# Reshaping a helical minibinder against the ribonuclease VapC

The target is the bacterial ribonuclease VapC, and the starting design is an arginine-rich minibinder of 70 residues. All structures and binding effects described here are computed, and none has been measured.

Target sequence: MNDYVLDTSALLAYIENEEGAEEVETLLVNALEDTNTIYISTVTAIEILYISIKEQGNAVAEDRLKLIEDLPLFQEPLSKELIRIVGEIKASKAMSFADACIAGLAKFRNAVLVHKDPEFEQIEEEVKQFKLKYKKNR

Starting design: MSRRRRARRDEERARREARLALREYREFYRNRERYRRRESRRELRRLARHFLRELRDAYHELRRARRRRR

Predicted structure:
């Protein structure tokens, strides 16, 4: 039985009903049955907040934070145990700080990283991945 | 009805619908052990999927209503 980490793109795919939403929904249903744990980094909540503020405004951003709080997710803060893991990823890979935090969480929890971001291919040897389908046109 | 008044009414309705969807989802989640005992696994999963979708859809409609008021 696997545990999962949703990266920011995977969680947004569910929230916005994009390609990949059905796969994320299945994981959420499994979590409601208590068959696995789904983690997100606090960094993911921060990213959804500022993306939503920029695109949709503060009211929508606050609504999305409330939705995330009610979903069957465990929000993992950046802890001391993550310093070395995340730092080593960020130093050795060409990915954003946010993505390094998310990948580091997946490594720390030995969880499958669920994402739509090719940037995470850099860490396939270290972190099991569930790559969602994504739309390239337009 | 004026455009401004209709937009305000639309957002208020969307907000009420989101609160209802959230209340129903929370009720389901809080009582999921009871549902587990009463329902087949297939039906439990159907209910979980239903409440998750209703919650997401209500927030999506609220987002749309908020955009129209800008």
């Amino acid at each position: 039985m696997n545990d999962y980490v949703l990266d920011t793109s995977a969680l947004l795919a569910y929230i916005e009903n994009e390609e990949g939403a059905e796969e994320v929904e299945t994981l959420l249903v499994n979590a409601l049955e208590d068959t696995n744990t789904i983690y997100i980094s606090t960094v993911t909540a921060i990213e959804i907040l500022y993306i939503s503020i920029k695109e949709q405004g503060n009211a929508v951003a606050e609504d999305r934070l409330k939705l995330i709080e009610d979903l069957p997710l465990f929000q993992e803060p950046l802890s001391k145990e993550l310093i070395r893991i995340v730092g080593e990823i960020k130093a050795s890979k060409a990915m954003s700080f946010a993505d390094a935090c998310i990948a580091g969480l997946a490594k720390f929890r030995n969880a499958v990283l669920v994402h739509k971001d090719p940037e995470f291919e850099q860490i396939e040897e270290e972190v099991k991945q569930f790559k969602l389908k994504y739309k390239k046109n337009r | 009805m004026s455009r401004r008044r209709r937009a305000r009414r639309d957002e208020e309705r969307a907000r009420r619908e989101a609160r209802l969807a959230l209340r129903e989802y929370r009720e389901f989640y809080r009582n999921r052990e009871r549902y587990r005992r009463r329902e087949s696994r297939r039906e439990l999963r159907r209910l979980a999927r239903h409440f998750l979708r209703e919650l997401r859809d209500a927030y999506h409609e609220l987002r749309r209503a908020r955009r129209r008021r800008r």

The binder lays two helices against a largely helical, acidic surface. On its first helix, L22, Y25 and R26 gather around the target's D70, while R32 and R36 reach the target's D34. Its second helix sets A48, L52, L55 and Y59 along a hydrophobic strip formed by the target's L28, V29, L32 and L67. Arginines on that helix pair with the target's E33, E25, E16 and D63.

Each design is made from, and compared with, the best one so far, called the template. Swaps always refer to binder residues.

## Design 1: R67A

R67A is predicted to be helpful. This arginine, near the end of the second helix, only grazes the target's Q56, and alanine makes no lasting contact. The contacts do not explain the gain, though alanine suits a helix and may ease repulsion among the neighbouring arginines. This design becomes the template.

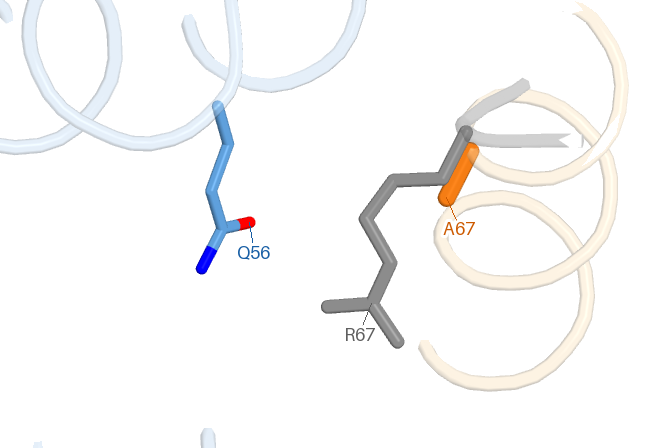
R67A beside the target's Q56, with the old side chain in gray, the new one in orange and target residues in blue. Throughout, dashed lines are the polar contacts of just the one model drawn; the text goes by what most predictions agree on, which may be fewer bonds.

## Design 2: L62Y

With L62Y, the binder is predicted to bind much more weakly. Leucine on the second helix merely brushes the target's D63, and tyrosine does little more against V60 and D63. The binder's R66 also slips off the target's A59. Perhaps the ring disturbs how the helix sits, but these small changes hardly account for the drop.

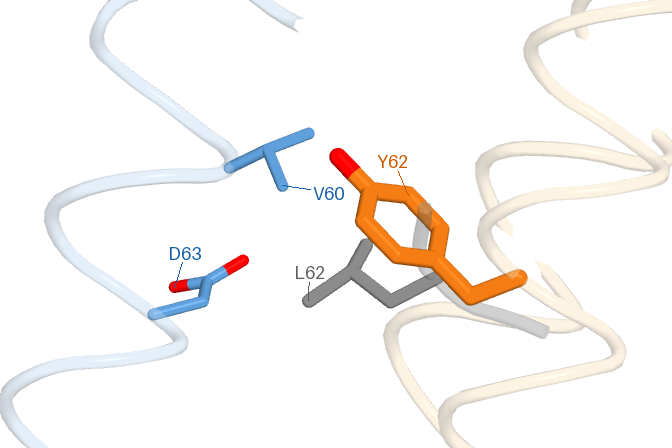
L62Y with the target's V60 and D63.

## Design 3: R36F and Y59E

Together, R36F and Y59E make the design far less likely to bind, by the model. Phenylalanine rests against the target's E33 but cannot keep arginine's salt bridge to D34. Glutamate gives up tyrosine's packing on the target's D63 and L67 and puts a negative charge beside D63. That repulsion is a plausible cause, although the swaps are not separated here.

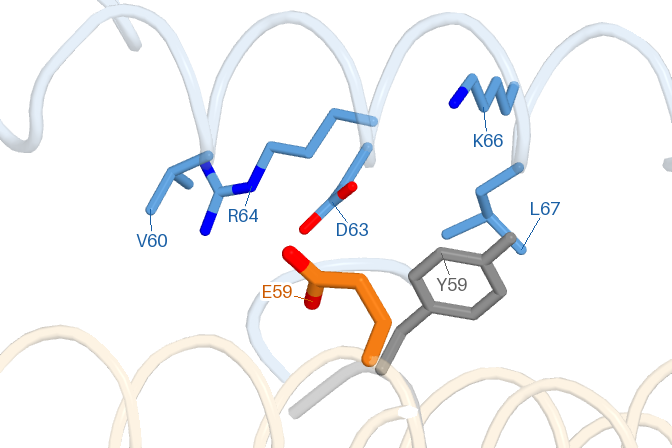
Y59E among the target's V60, D63, R64, K66 and L67.

## Design 4: A48S

A48S is predicted to be harmful. Alanine and serine both sit against the target's V29, so the contact survives. The cost may lie in bringing a hydroxyl onto a nonpolar surface, or in serine's poorer fit to a helix.

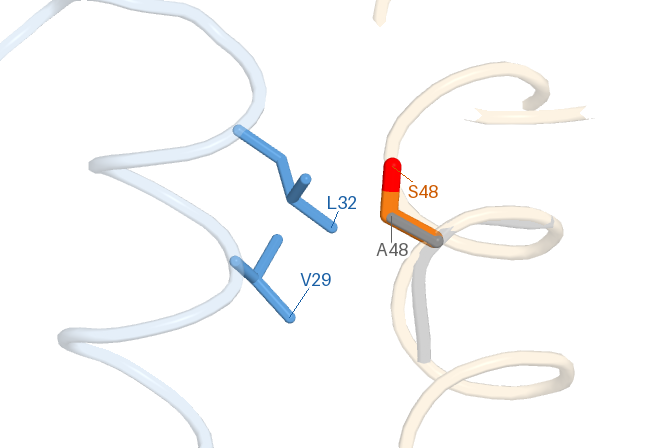
A48S near the target's V29 and L32.

## Design 5: R49E and L52Y

The design carrying R49E and L52Y is predicted to bind far more weakly, and the model cannot place it reliably on the target. In the template, R49 forms a salt bridge with the target's E25, and L52 nestles against L28, V29 and L32. Glutamate could repel E25 and tyrosine could overfill the leucine's site, but without a trustworthy pose both ideas are conjecture.

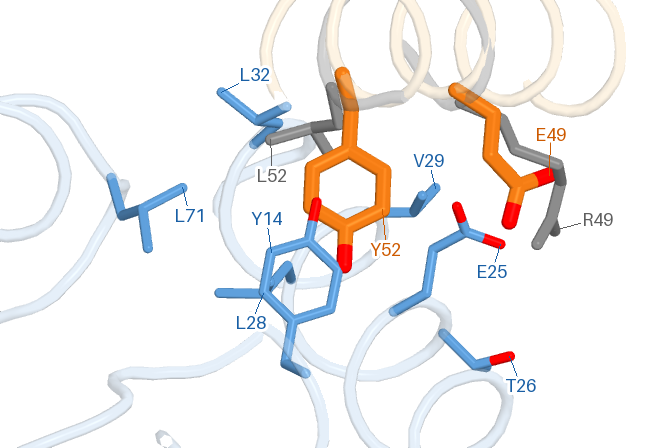
L52Y and R49E, laid onto the earlier design's pose, with the target's Y14, E25, T26, L28, V29, L32 and L71.

## Design 6: Y29K

Y29K makes the binder more likely to bind, by the model. Tyrosine on the first helix simply leans on the target's L32. Lysine keeps that contact and adds a salt bridge to D70 and a hydrogen bond to its backbone. A long aliphatic stem with a charged tip seems to suit this boundary between greasy and acidic surface. The swap joins R67A in the template.

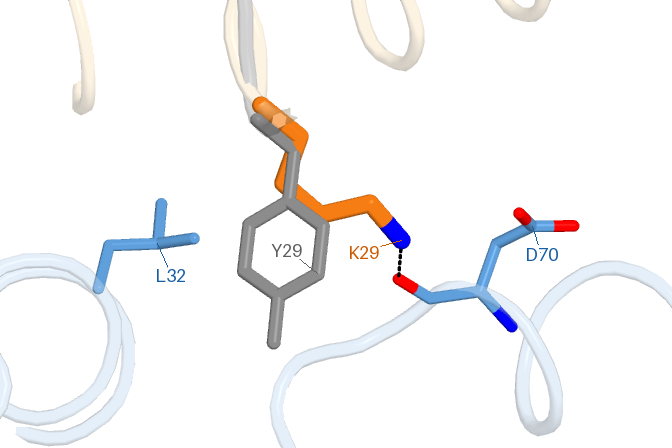
Y29K with the target's L32 and D70.

## Design 7: R26Y and R63L

Combining R26Y with R63L is predicted to be very harmful. Tyrosine still hydrogen bonds to the target's D70, but arginine's salt bridge is gone, as is the one from the binder's K29. Leucine keeps only the packing on the target's V60, giving up Q56 and the salt bridge to E16. Lost charge pairing probably outweighs any relief from removing an arginine near the target's R64, though neither swap can be singled out.

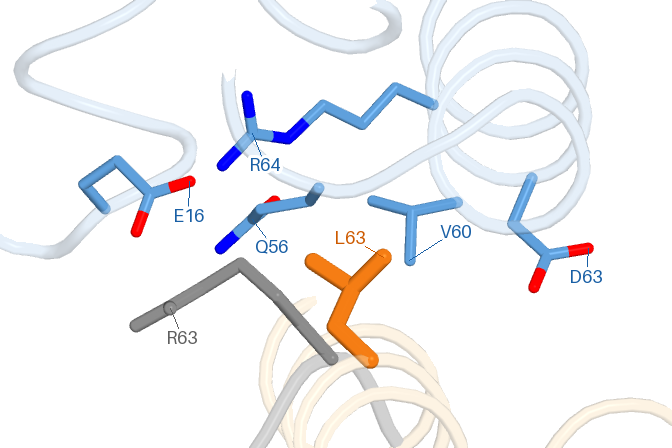
R63L with the target's E16, Q56, V60, D63 and R64.

## Design 8: R32G and Y59W

With R32G and Y59W, predicted binding is much weaker. Glycine abandons arginine's hold on the target's L32 and its salt bridge to D34, and may loosen the first helix. Tryptophan keeps tyrosine's contacts with the target's D63 and L67 and also reaches R64. The glycine is the more obvious suspect, but the larger ring could contribute.

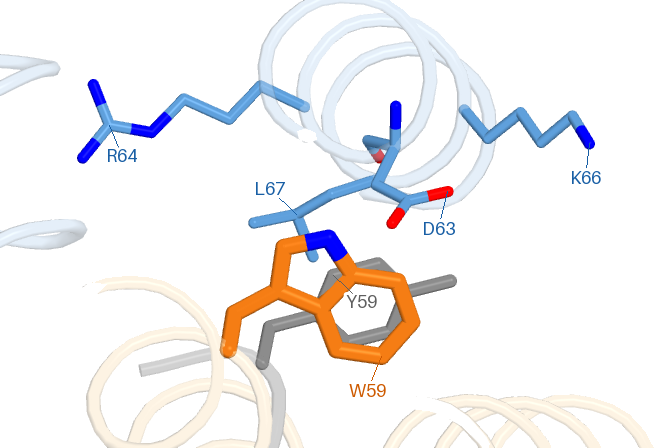
Y59W against the target's D63, R64, K66 and L67.

## Design 9: R66G

R66G leaves the design much less likely to bind, by the model. Arginine lies across the target's A59 and V60 and pairs with D63, whereas glycine only skims Q56. The binder's R63 loses its contact with V60 as well. The arginine appears to fasten this end of the second helix, which glycine may also fray.

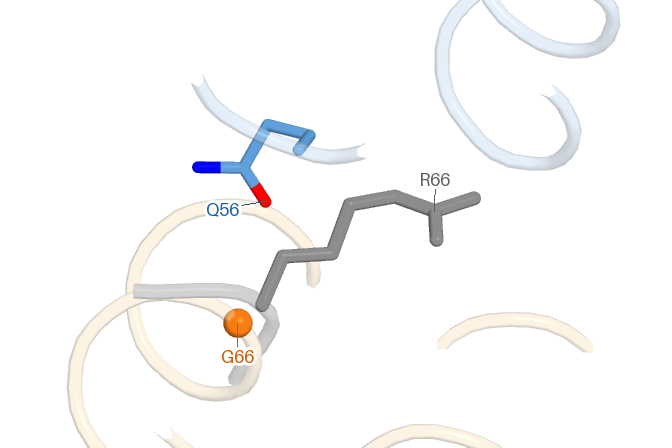
R66G near the target's Q56, with the old binder laid onto the new pose.

## Design 10: Y59F

Y59F is predicted to be harmless, with no clear gain. Phenylalanine covers the target's D63 and L67 just as tyrosine does, suggesting that the ring does the work and the hydroxyl is dispensable. The template keeps tyrosine.

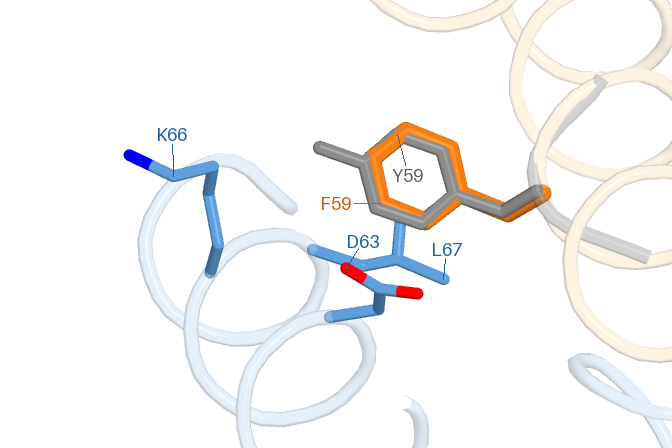
Y59F against the target's D63, K66 and L67.

## Design 11: Y25V

The model predicts that Y25V is severely harmful. Tyrosine rests on the target's D70 and hydrogen bonds to its backbone, while valine scarcely reaches it. The binder's K29 and R32 also lose their salt bridges to the target's D70 and D34, so the tyrosine may help position the whole first helix.

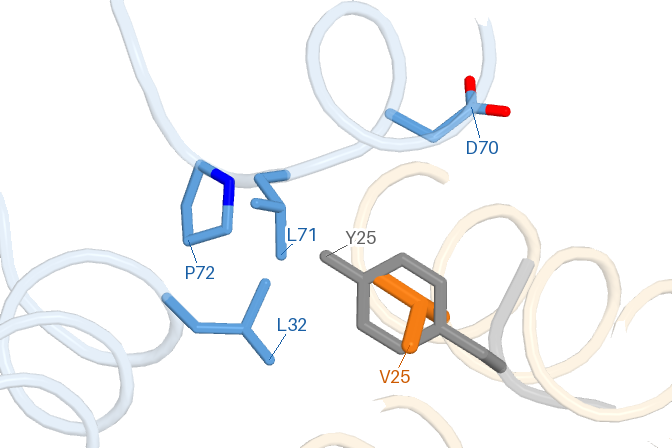
Y25V with the target's L32, D70, L71 and P72.

## Design 12: R36S

R36S leaves predicted binding about the same. Serine loses arginine's salt bridge to the target's D34 and finds no replacement. That bridge seems expendable, perhaps because the binder's R32 also serves D34. This points toward Y59E as the main problem in design 3. The template retains R36.

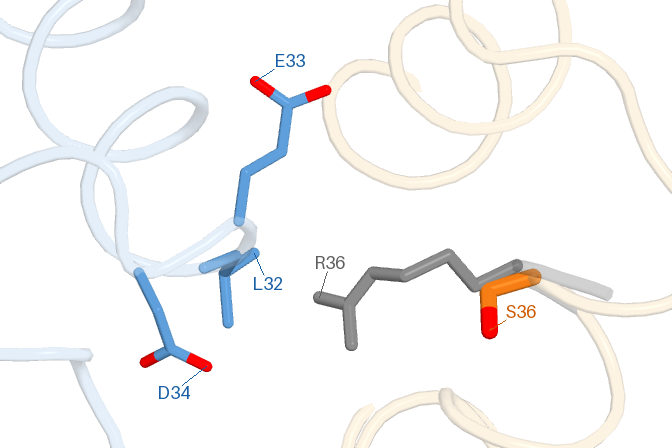
R36S near the target's L32, E33 and D34.

## Design 13: Y25A and L62I

The pair Y25A and L62I is predicted to bind far more weakly. Alanine loses tyrosine's grip on the target's D70, and the salt bridge from the binder's K29 goes too. Isoleucine, like leucine, hardly meets the target's D63. The resemblance to design 11 implicates the missing tyrosine, without clearing L62I.

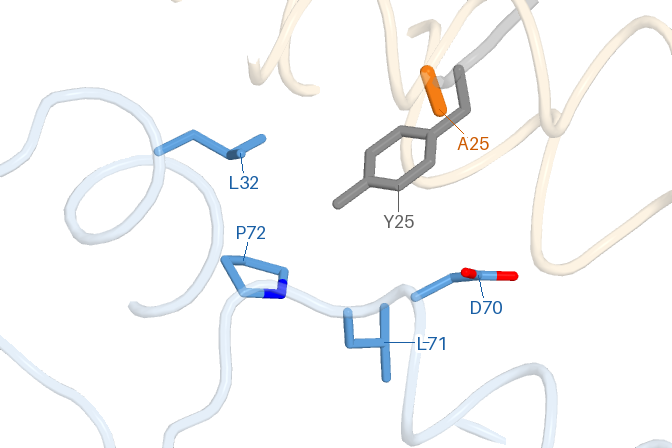
Y25A with the target's L32, D70, L71 and P72.

## Design 14: R32V and R49T

R32V with R49T is less likely to bind, by the model. Valine keeps only a glancing contact with the target's L32, losing the backbone hydrogen bond there and the salt bridge to D34. Threonine is too short to lie properly on the target's E25 and V29, and has no charge to pair with E25. Either loss could be responsible.

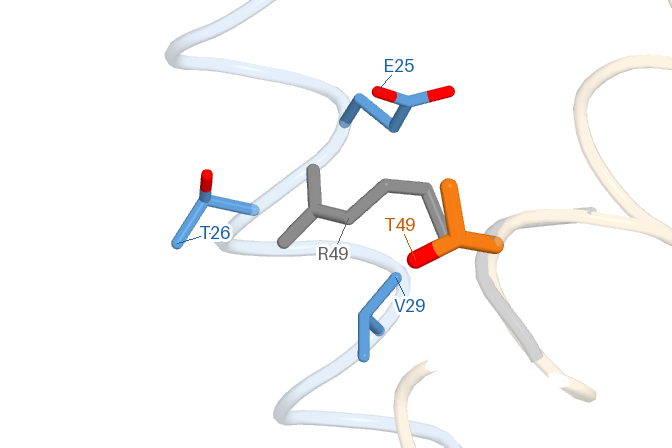
R49T near the target's E25, T26 and V29.

## Design 15: L62H

L62H is predicted to weaken binding. Histidine is as marginal a neighbour of the target's D63 as leucine, but the binder's Y59 trades the target's L67 for R64, and its R66 leaves V60. As with tyrosine at this position, the effect looks indirect, possibly through the seating of the second helix.

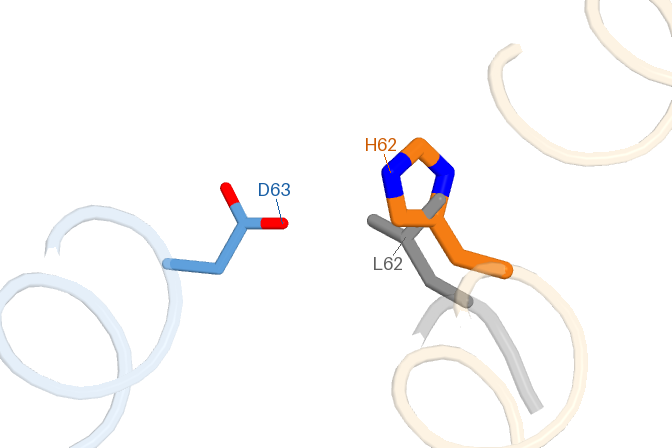
L62H beside the target's D63.

## Design 16: L22Q and H60A

With L22Q and H60A, the design is predicted to bind more tightly. Glutamine replaces leucine's packing on the target's D70 with a hydrogen bond, a more natural match for a carboxylate. Alanine gives up histidine's hydrogen bond and packing with the target's E16, but favors the helix. The gain comes even though the binder's K29 loses its salt bridge to D70. Neither swap can be credited alone, and both enter the template.

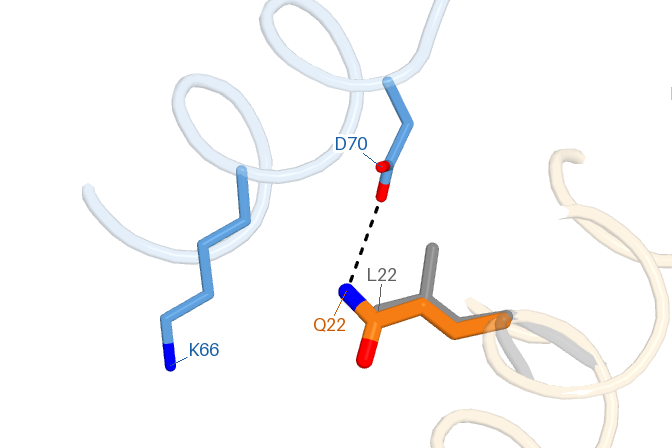
L22Q with the target's K66 and D70.

## Design 17: E54N and Y59F

E54N and Y59F together are predicted to be harmless, but no improvement. Neither glutamate nor asparagine at position 54 keeps in touch with the target. Phenylalanine again holds the target's D63 and L67, now touching K66 too, which supports the idea that the ring is what counts. Neither swap is kept.

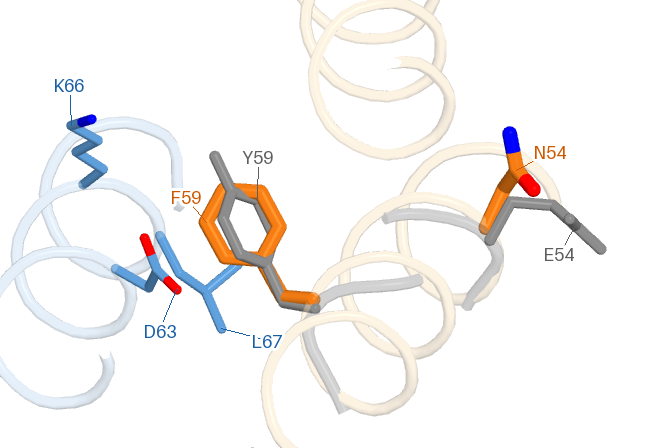
Y59F and E54N, shown with the target's D63, K66 and L67.

## Design 18: Y35L and R49T

Y35L with R49T is about as likely to bind as the template, by the model. Position 35 stays off the target, and threonine again forfeits the salt bridge to the target's E25. That loss is tolerable here, which hints that R32V was the costlier swap in design 14, although a new bridge from the binder's R15 to the target's D63 may compensate. The template is unchanged.

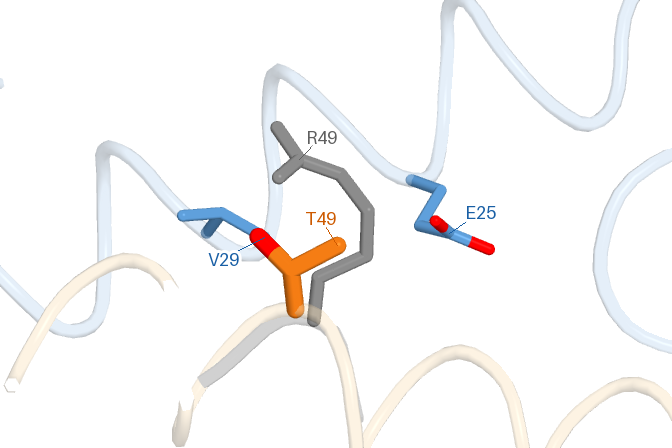
R49T near the target's E25 and V29.

## Design 19: R36Y and A48L

The combination of R36Y and A48L is predicted to be harmful. Tyrosine loses arginine's links to the target's L32 and D34. Leucine extends alanine's contact with the target's V29 to L32 and E33. Since R36S was tolerated, crowding by the leucine is a reasonable guess, though it is not tested alone.

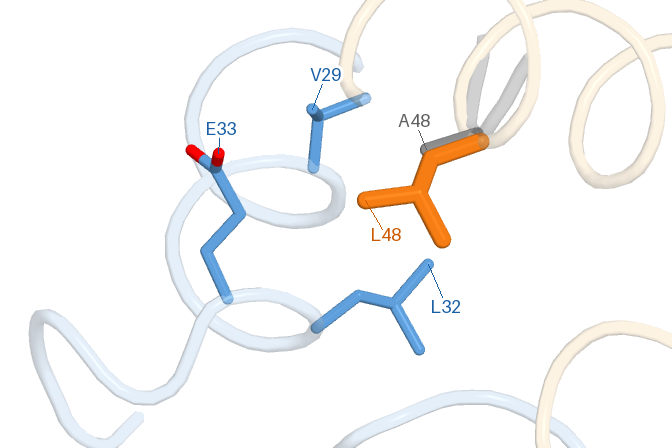
A48L against the target's V29, L32 and E33.

## The final design

The best overall is design 16, which carries L22Q, Y29K, H60A and R67A. It is far more likely to bind than the starting design, by the model, and its interface is predicted with confidence.

Final sequence: MSRRRRARRDEERARREARLAQREYREFKRNRERYRRRESRRELRRLARHFLRELRDAYAELRRARARRR

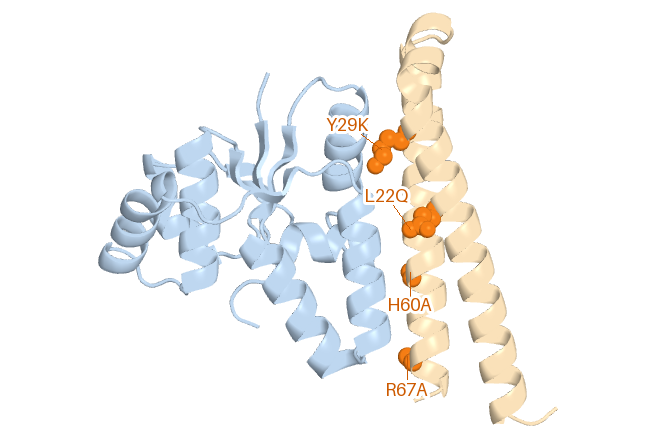
The whole final complex, with the target in pale blue, the binder in pale orange and side chains that differ from the start as orange spheres.

## What this target wants

The predictions favor nonpolar side chains of the right size along the target's hydrophobic strip: alanine at binder position 48, and tyrosine or phenylalanine at 59. The binder's L52 and L55 complete this packing, though neither is varied alone.

Around the target's D70, they favor tyrosine at binder position 25 and lysine at 29, alongside R26 and Q22, the latter introduced together with H60A. They also favor the binder's R66 across the target's A59, V60 and D63. The support for keeping its R32 near D34 and its R63 near E16 comes only from paired swaps. Binder positions 36 and 49 can do without their salt bridges in some settings, and alanine is preferred to arginine at 67.

The predictions argue against shortening the binder's Y25, putting glycine at 66 or serine at 48, and replacing L62 with a ring. More tentatively, they discourage bulkier residues at 48 and 52, and glutamate at 49 or 59, where it would face the target's own acidic side chains.